Substitutions in a nanobody against a four-helix bundle protein

Our target is a four-helix bundle protein from Katanobacteria.

The target sequence: MLSRQDQLVERLTKFALDCANLLKSLSLTEQNKIYGKQLVRSSSSIGANYVEATVASSKKEFANCVNIARREAKESLYWLNLLRKVSNSTDFIDLVDESEQILRILSAMVKTSKLE

The starting nanobody, numbered sequentially along its chain: QVQLQESGGGLVQAGGSLRLSCAASGRTFSIRIMGWFRQAPGTEREFVAAIIRSLGSTYYADSVKGRFTISIDKAKNTVYLQMNSLKPEDTAVYYCAAVGPRGRLSRNAYWGQGTQVTVSS

Modelled complex:
């Protein structure tokens, strides 16, 4: 039985892998290479920063790490929307939705951490 | 469990308009994405339009941009497709799709039974 933290790590990992896999279906235009590279970096950084948060030594450190993850989720949404416009692929609609859900989760965590 | 019922199809002359409706019932609170696909005889089902329920963001196939508008009434759990400037190439069975928590629009978790749209020249 996975903890809530472990479940979120799994979800963020899946999101990053789904983004990378979806990019394999794109034509190798200069735009797709540039936007895709940015998406791979930002989408994988969400989980990386959340993992850092799970081993934070203080509530302040936790909130800072989660806030960085939140910013990477917002950046991932931006790159997904750009790729959607230039690739015309419906597969990005699903990942735009997931990026928004992840962003909402991380935003709530930042807000809750500041109240403590 | 989500059930989808389309309505509003019919016969219309080229240049005319139709408005399709798709009412969702069942566990509708779990629906993340609603959309429309279409299938003409002898072709694969193709994407037409979608709306992400929480964002209100809309997406359209290139072939329908500027002519079709998707909208949602969250209170009625109903998605609409306003189809203007219809062409004979728009003739197809139109299917409503809904995506639940683990589904994807690309694989479509739930489907309606379809409504026929026929555009005569």
């Amino acid at each position: 039985m996975l903890s809530r933290q472990d479940q979120l790590v799994e979800r963020l990992t899946k999101f990053a892998l789904d983004c990378a896999n979806l990019l394999k279906s794109l034509s190798l235009t200069e735009q797709n290479k540039i936007y895709g590279k940015q998406l791979v970096r930002s989408s994988s950084s969400i989980g990386a920063n959340y993992v850092e948060a799970t081993v934070a030594s203080s509530k302040k450190e936790f909130a800072n790490c989660v806030n960085i993850a939140r910013r990477e989720a917002k950046e991932s949404l931006y790159w997904l929307n750009l790729l959607r416009k230039v690739s015309n692929s419906t597969d990005f609609i699903d990942l735009v939705d997931e990026s928004e859900q992840i962003l909402r989760i991380l935003s709530a965590m930042v807000k809750t951490s500041k109240l403590e | 469990q989500v059930q989808l019922q389309e309505s509003g199809g019919g016969l219309v002359q080229a240049g005319g308009s139709l408005r399709l409706s798709c009412a969702a019932s069942g566990r509708t609170f779990s629906i993340r994405i609603m959309g429309w696909f279409r299938q003409a005889p002898g072709t694969e089902r193709e994407f037409v339009a979608a709306i992400i329920r929480s964002l209100g963001s809309t997406y359209y196939a290139d072939s329908v941009k500027g002519r079709f508008t998707i909208s949602i009434d969250k209170a009625k759990n109903t998605v609409y497709l306003q189809m203007n400037s219809l062409k004979p190439e728009d003739t197809a069975v139109y299917y409503c799709a809904a995506v639940g928590p683990r589904g994807r629009l690309s694989r479509n978790a739930y489907w309606g039974q379809g409504t026929q749209v026929t555009v005569s020249s």

Every structure and binding outcome here is a prediction, with no experimental measurement behind it.

We begin with Leu55→Lys/Tyr59→Asp/Arg104→Asn, and predicted affinity falls below that of the starting nanobody, our working design. In the nanobody's CDR2, Leu55 rests against the target's Glu100, and Tyr59 against its Arg84 and Ile93. In CDR3, Arg104 lies along the target's Asp94 and forms a salt bridge with its Asp18. The variant has no reliable docked position. Trading two greasy surfaces for charges and removing a salt bridge could each hurt, but we cannot separate them.

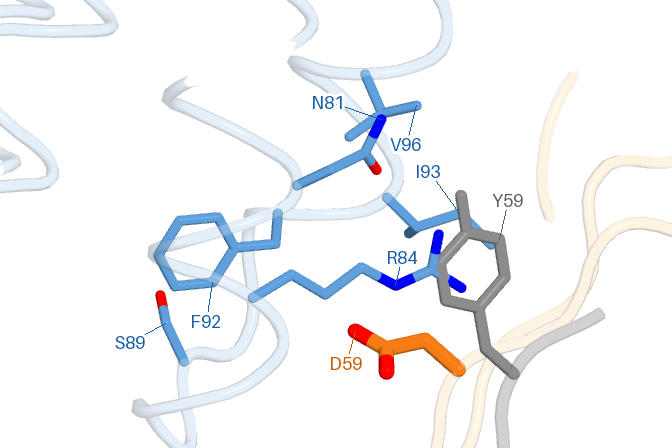
Tyr59→Asp near the target's Arg84, Phe92 and Ile93, with the old side chain gray, the new one orange and target residues blue. The close-ups each come from a single predicted structure, whose polar contacts are dashed; the text goes by what most predictions agree on, which may be fewer bonds.

The second trial, Arg104→Tyr alone, likely loses to the working design on binding. No clear pose emerges. The nanobody's arginine sits close to the target's Lys14, a like charge, but also by its Asp18 and Asp94. I infer that a long, positive side chain suits this acidic neighborhood better than a neutral ring does.

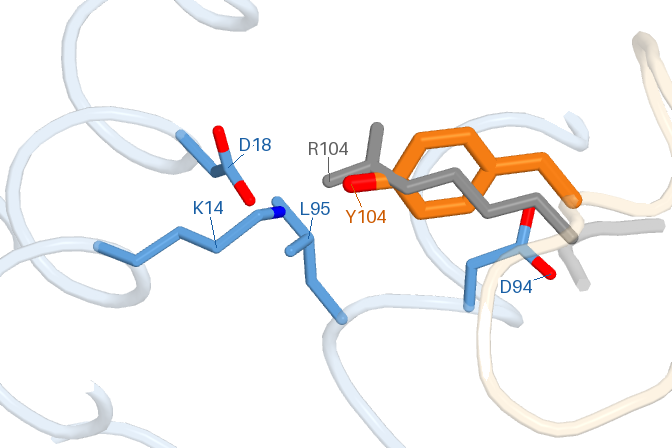
Arg104→Tyr with the target's Lys14, Asp18, Asp94 and Leu95.

With Arg32→Tyr, in CDR1, the nanobody is expected to associate less readily than the working design. Arg32 both leans on the target's Asp97 and forms a salt bridge with it. Tyrosine cannot supply that charge, which may be why the variant's placement becomes uncertain.

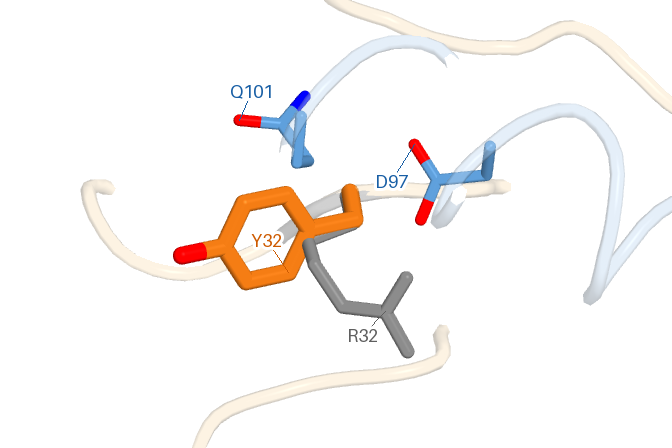
Arg32→Tyr, overlaid on the earlier design's pose, beside the target's Asp97 and Gln101.

The Arg32→Lys/Leu105→Arg variant should bind less tightly than the working design. It finds no dependable pose. Lysine keeps the charge at 32, though with less reach and fewer hydrogen-bond donors. Meanwhile, CDR3's Leu105, which covers the target's Ile93 and makes a backbone hydrogen bond to its Asp94, becomes charged. Either substitution could be responsible.

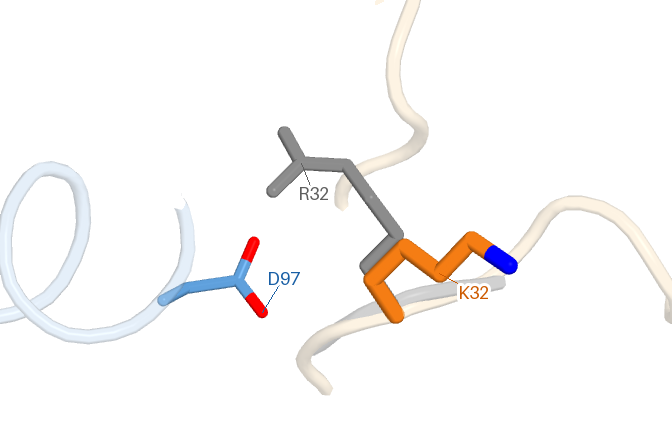
Arg32→Lys, superposed on the earlier design's pose, with the target's Asp97.

For Phe29→Asp/Ile52→Gln/Ser57→Phe, the predicted result is a large gain in binding, and this becomes the working design. Position 29, in CDR1, has no lasting contact before or after. In CDR2, Ile52 sits against the target's Ile93, Val96 and Asp97, whereas glutamine only grazes Val96, Asp97 and Glu100. Ser57 makes no stable contact, but phenylalanine lies across the target's Asn81, Arg84 and Val96.

Nearby, the nanobody's Leu55 now reaches the target's Leu77 and its Tyr59 reaches Phe92, while its Arg104 gives up the salt bridge to Asp18. That bridge is evidently dispensable. Broader CDR2 packing is a plausible source of the gain, though no single substitution can claim it.

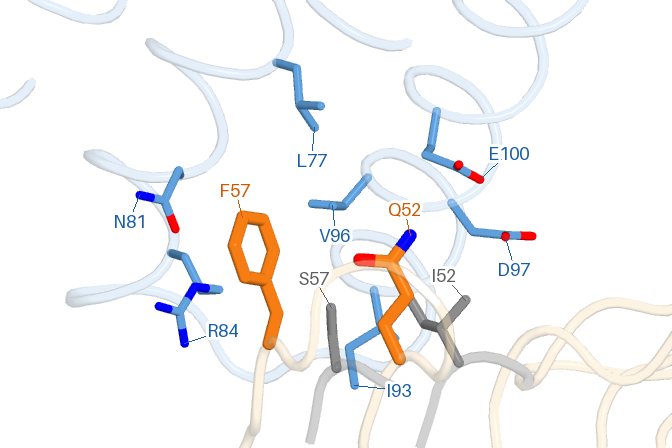
Ile52→Gln/Ser57→Phe among the target's Asn81, Arg84, Ile93, Val96 and Asp97.

The short version for Gln52→Ile/Phe57→Ser/Asn108→Gly is likely worse binding than the working design. The nanobody regains its old packing at 52 and the bridge to the target's Asp18. It loses the ring's contacts, the touch on Leu77, and backbone hydrogen bonds from its Thr58 and Tyr60 to the target's Arg84 and Asn88. Position 108, in CDR3, stays clear of the target. Since Asp29 is still present, this points toward the 52 and 57 pair as the source of the earlier gain.

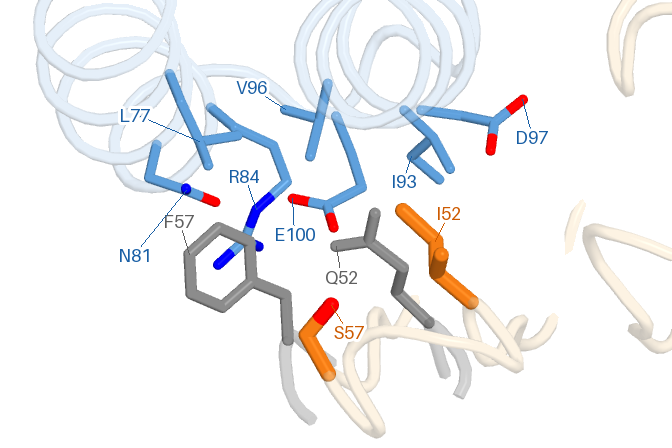
Gln52→Ile/Phe57→Ser with the target's Asn81, Arg84, Ile93, Val96 and Asp97.

With Pro101→Lys/Gly103→Ser/Ala109→Asp, predicted affinity drops far below the working design's. None of these nanobody CDR3 residues holds a steady contact with the target, yet the variant cannot be placed with confidence. The contacts do not explain this, though an altered loop shape is one possibility.

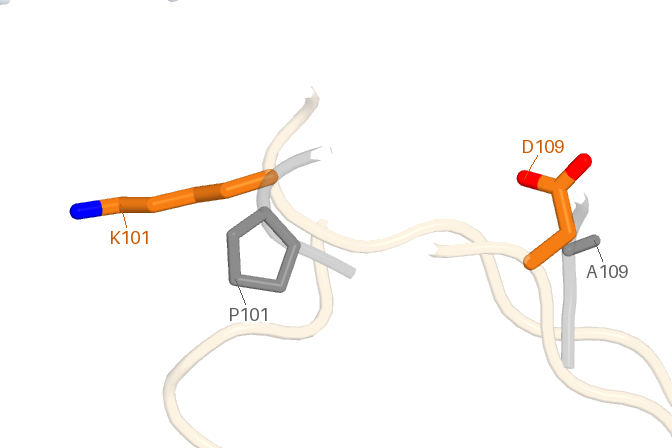
Pro101→Lys/Ala109→Asp laid onto the earlier design's pose, with no target residue near enough to draw.

Against the working design, Ile33→Leu likely loses on binding by a wide margin. This CDR1 isoleucine presses on the target's Asp97, and with leucine there is no convincing pose. The two are isomers, so I suspect shape: isoleucine branches next to the backbone, and leucine one carbon farther out.

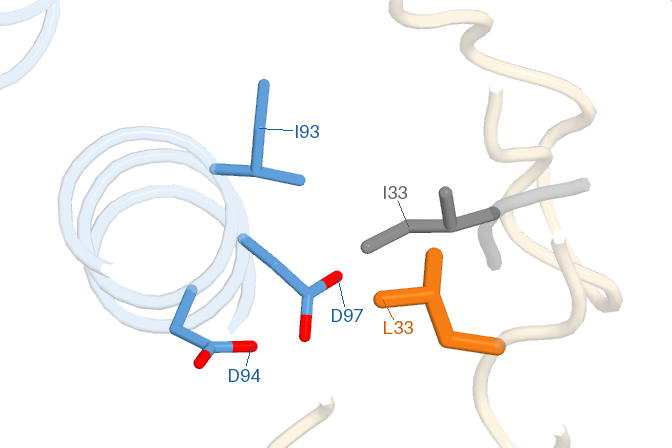
Ile33→Leu beside the target's Ile93, Asp94 and Asp97.

Ser54→His/Phe57→Val/Ser106→Gln is expected to associate far less readily than the working design. The nanobody's Ser54, in CDR2, hydrogen-bonds to the target's Glu100, and Ser106, in CDR3, holds Asp94 through both backbone and side chain. Both serines grow while the ring over Asn81, Arg84 and Val96 shrinks. The docking becomes unreliable, and the blame cannot be divided.

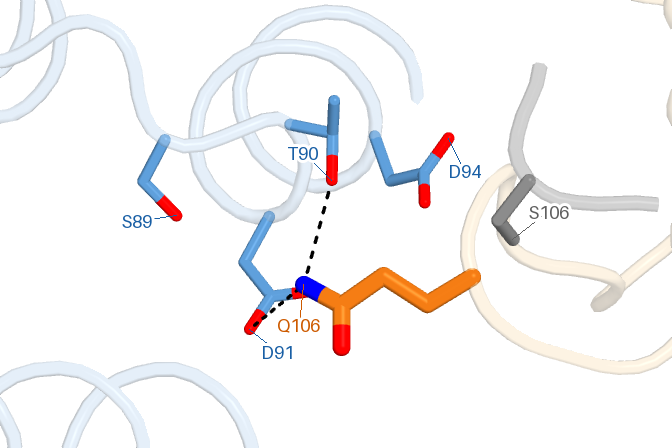
Ser106→Gln near the target's Ser89, Thr90, Asp91 and Asp94.

The Leu105→Phe variant should bind much less tightly than the working design. The leucine nestles against the target's Thr90 and Ile93, with its backbone bonded to Asp94. Phenylalanine is also hydrophobic, yet yields no trustworthy pose. Perhaps the ring fits poorly with the neighboring loop residues as they stand.

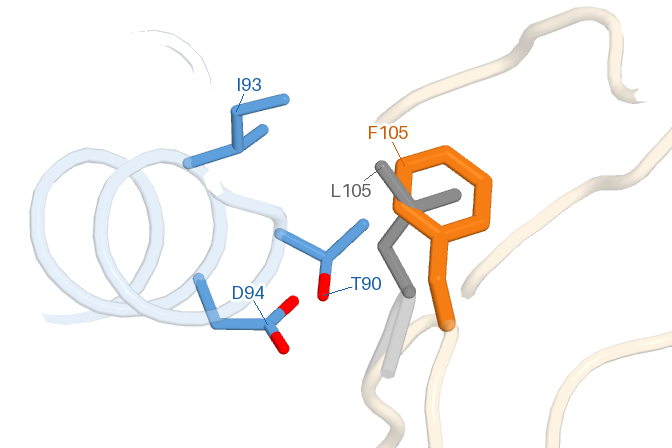
Leu105→Phe, overlaid on the earlier design's pose, with the target's Thr90, Ile93 and Asp94.

For Phe57→Trp/Thr58→Asp/Tyr59→Lys, we get a large predicted loss in binding relative to the working design. All three CDR2 residues meet the target's Arg84, the rings by packing and Thr58 through its backbone, and Tyr59 also covers Phe92 and Ile93. No settled pose remains. A lysine facing arginine and hydrophobic side chains looks unfavorable, but the larger ring or the aspartate may matter too.

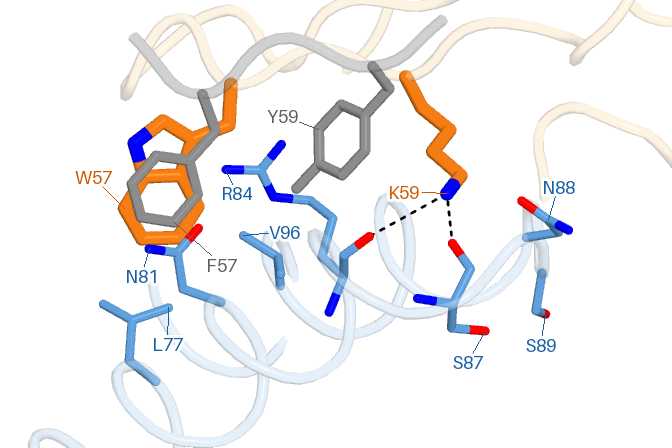
Phe57→Trp/Tyr59→Lys with target residues including Asn81, Arg84, Asn88 and Val96.

In brief, Ala50→Trp likely binds far worse than the working design. This CDR2 alanine just brushes the target's Ile93, and the variant has no well-defined position on the target. Since the nanobody's Phe47, Tyr59 and Leu105 already surround Ile93, there is probably no room for tryptophan.

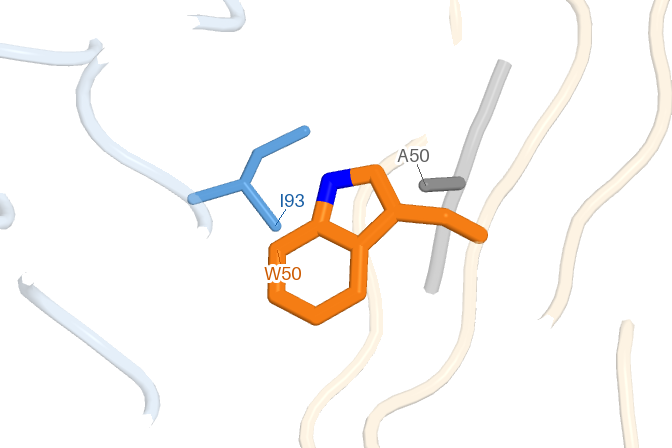
Ala50→Trp next to the target's Ile93.

With Pro101→Gly, predicted affinity improves over the working design, and we carry the substitution forward. The nanobody's proline has no persistent contact, and glycine only skims the target's Gln101, which hardly explains the gain. Glycine allows backbone angles that proline forbids, so CDR3 may settle more comfortably.

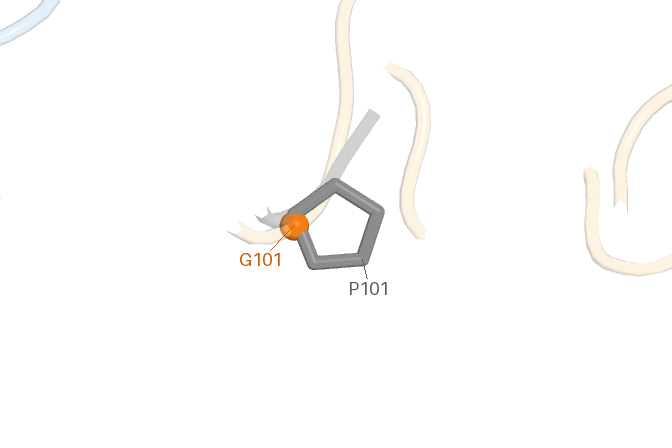
Pro101→Gly, with no target residue close enough to show.

Leu105→Trp/Ser106→Gly likely ties with the working design on binding, so we do not keep it. Tryptophan retains the contact with the target's Ile93 and the backbone bond to Asp94, but neither it nor the framework's Phe37 now touches Thr90. Glycine loses both of serine's bonds to Asp94, while the nanobody's Gln52 gains a hydrogen bond to the backbone of Ile93. Bulk alone, then, cannot explain the phenylalanine result at 105. Glycine at 106 or 101 may help accommodate a ring.

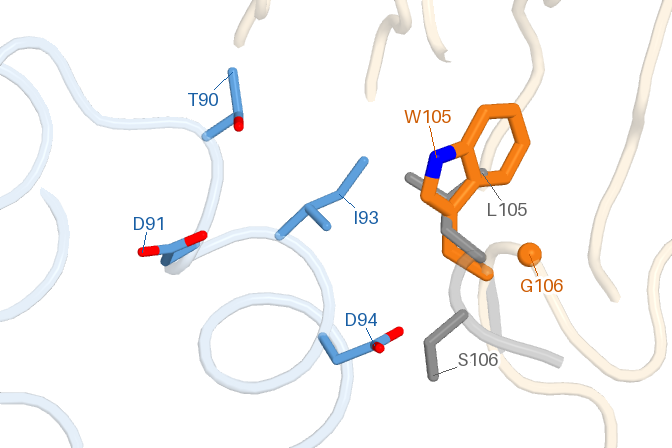
Leu105→Trp/Ser106→Gly with the target's Thr90, Asp91, Ile93 and Asp94.

Arg107→Lys is expected to associate about as readily as the working design, which stays unchanged. Neither side chain engages the target consistently from this CDR3 position, and the charge is preserved, so a tie makes sense.

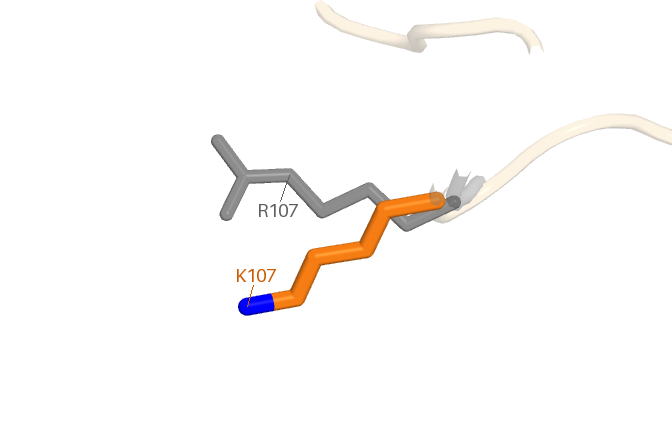
Arg107→Lys, with no target residue within drawing range.

The Gln52→Ser/Ser54→Arg variant should bind more tightly than the working design, and replaces it. Gln52 by now rests on the target's Val96, a contact that serine gives up. At 54, a hydrogen bond to the target's Glu100 becomes a salt bridge with added packing. The new arginine also lies against the target's own Arg104, despite their like charges. The salt bridge plausibly outweighs that repulsion, but the two substitutions are not tested apart.

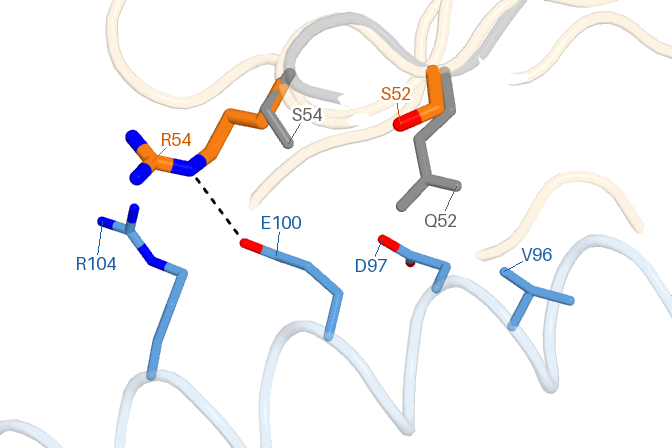
Gln52→Ser/Ser54→Arg with the target's Val96, Asp97, Glu100 and Arg104.

That is our best design overall, with a confidently modelled interface and far better predicted binding than the start. It carries Phe29→Asp/Ile52→Ser/Ser54→Arg/Ser57→Phe/Pro101→Gly.

Its sequence: QVQLQESGGGLVQAGGSLRLSCAASGRTDSIRIMGWFRQAPGTEREFVAAISRRLGFTYYADSVKGRFTISIDKAKNTVYLQMNSLKPEDTAVYYCAAVGGRGRLSRNAYWGQGTQVTVSS

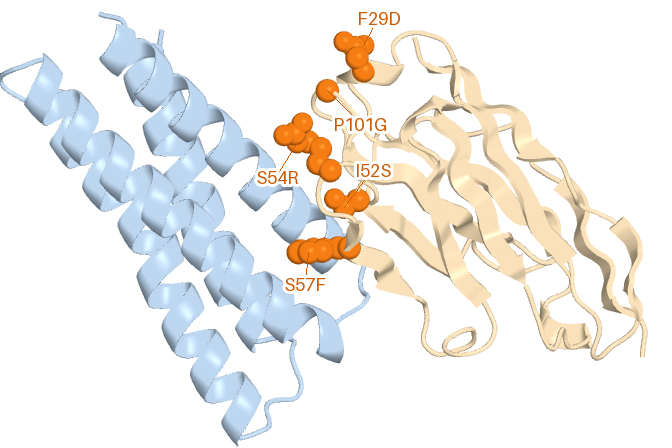
The whole final complex, with the target pale blue, the nanobody pale orange and side chains that differ from the start as orange spheres.

So what does this target want? The predictions favor hydrophobic cover for its Thr90, Phe92 and Ile93, shared among the nanobody's Phe37, Phe47, Tyr59 and Leu105. They favor extending that cover with Phe57 over Asn81, Arg84 and Val96, and Leu55 toward Leu77. For the target's acidic residues, they favor arginines: at nanobody position 32 for Asp97, 54 for Glu100 and 104 near Asp94. Hydrogen bonds complete the interface, from the nanobody's Thr58 to Arg84, from Tyr60 and Asp62 to Asn88, and from Leu105 and Ser106 to Asp94.

Within the nanobody, the predictions also favor isoleucine at 33, a small residue at 50 and glycine at 101, while 52 need not touch the target. They argue against tyrosine at 32 or 104, and against phenylalanine alone at 105. Charges at 55, 59 or 105 look unpromising too, though we have seen those only in combination with other substitutions.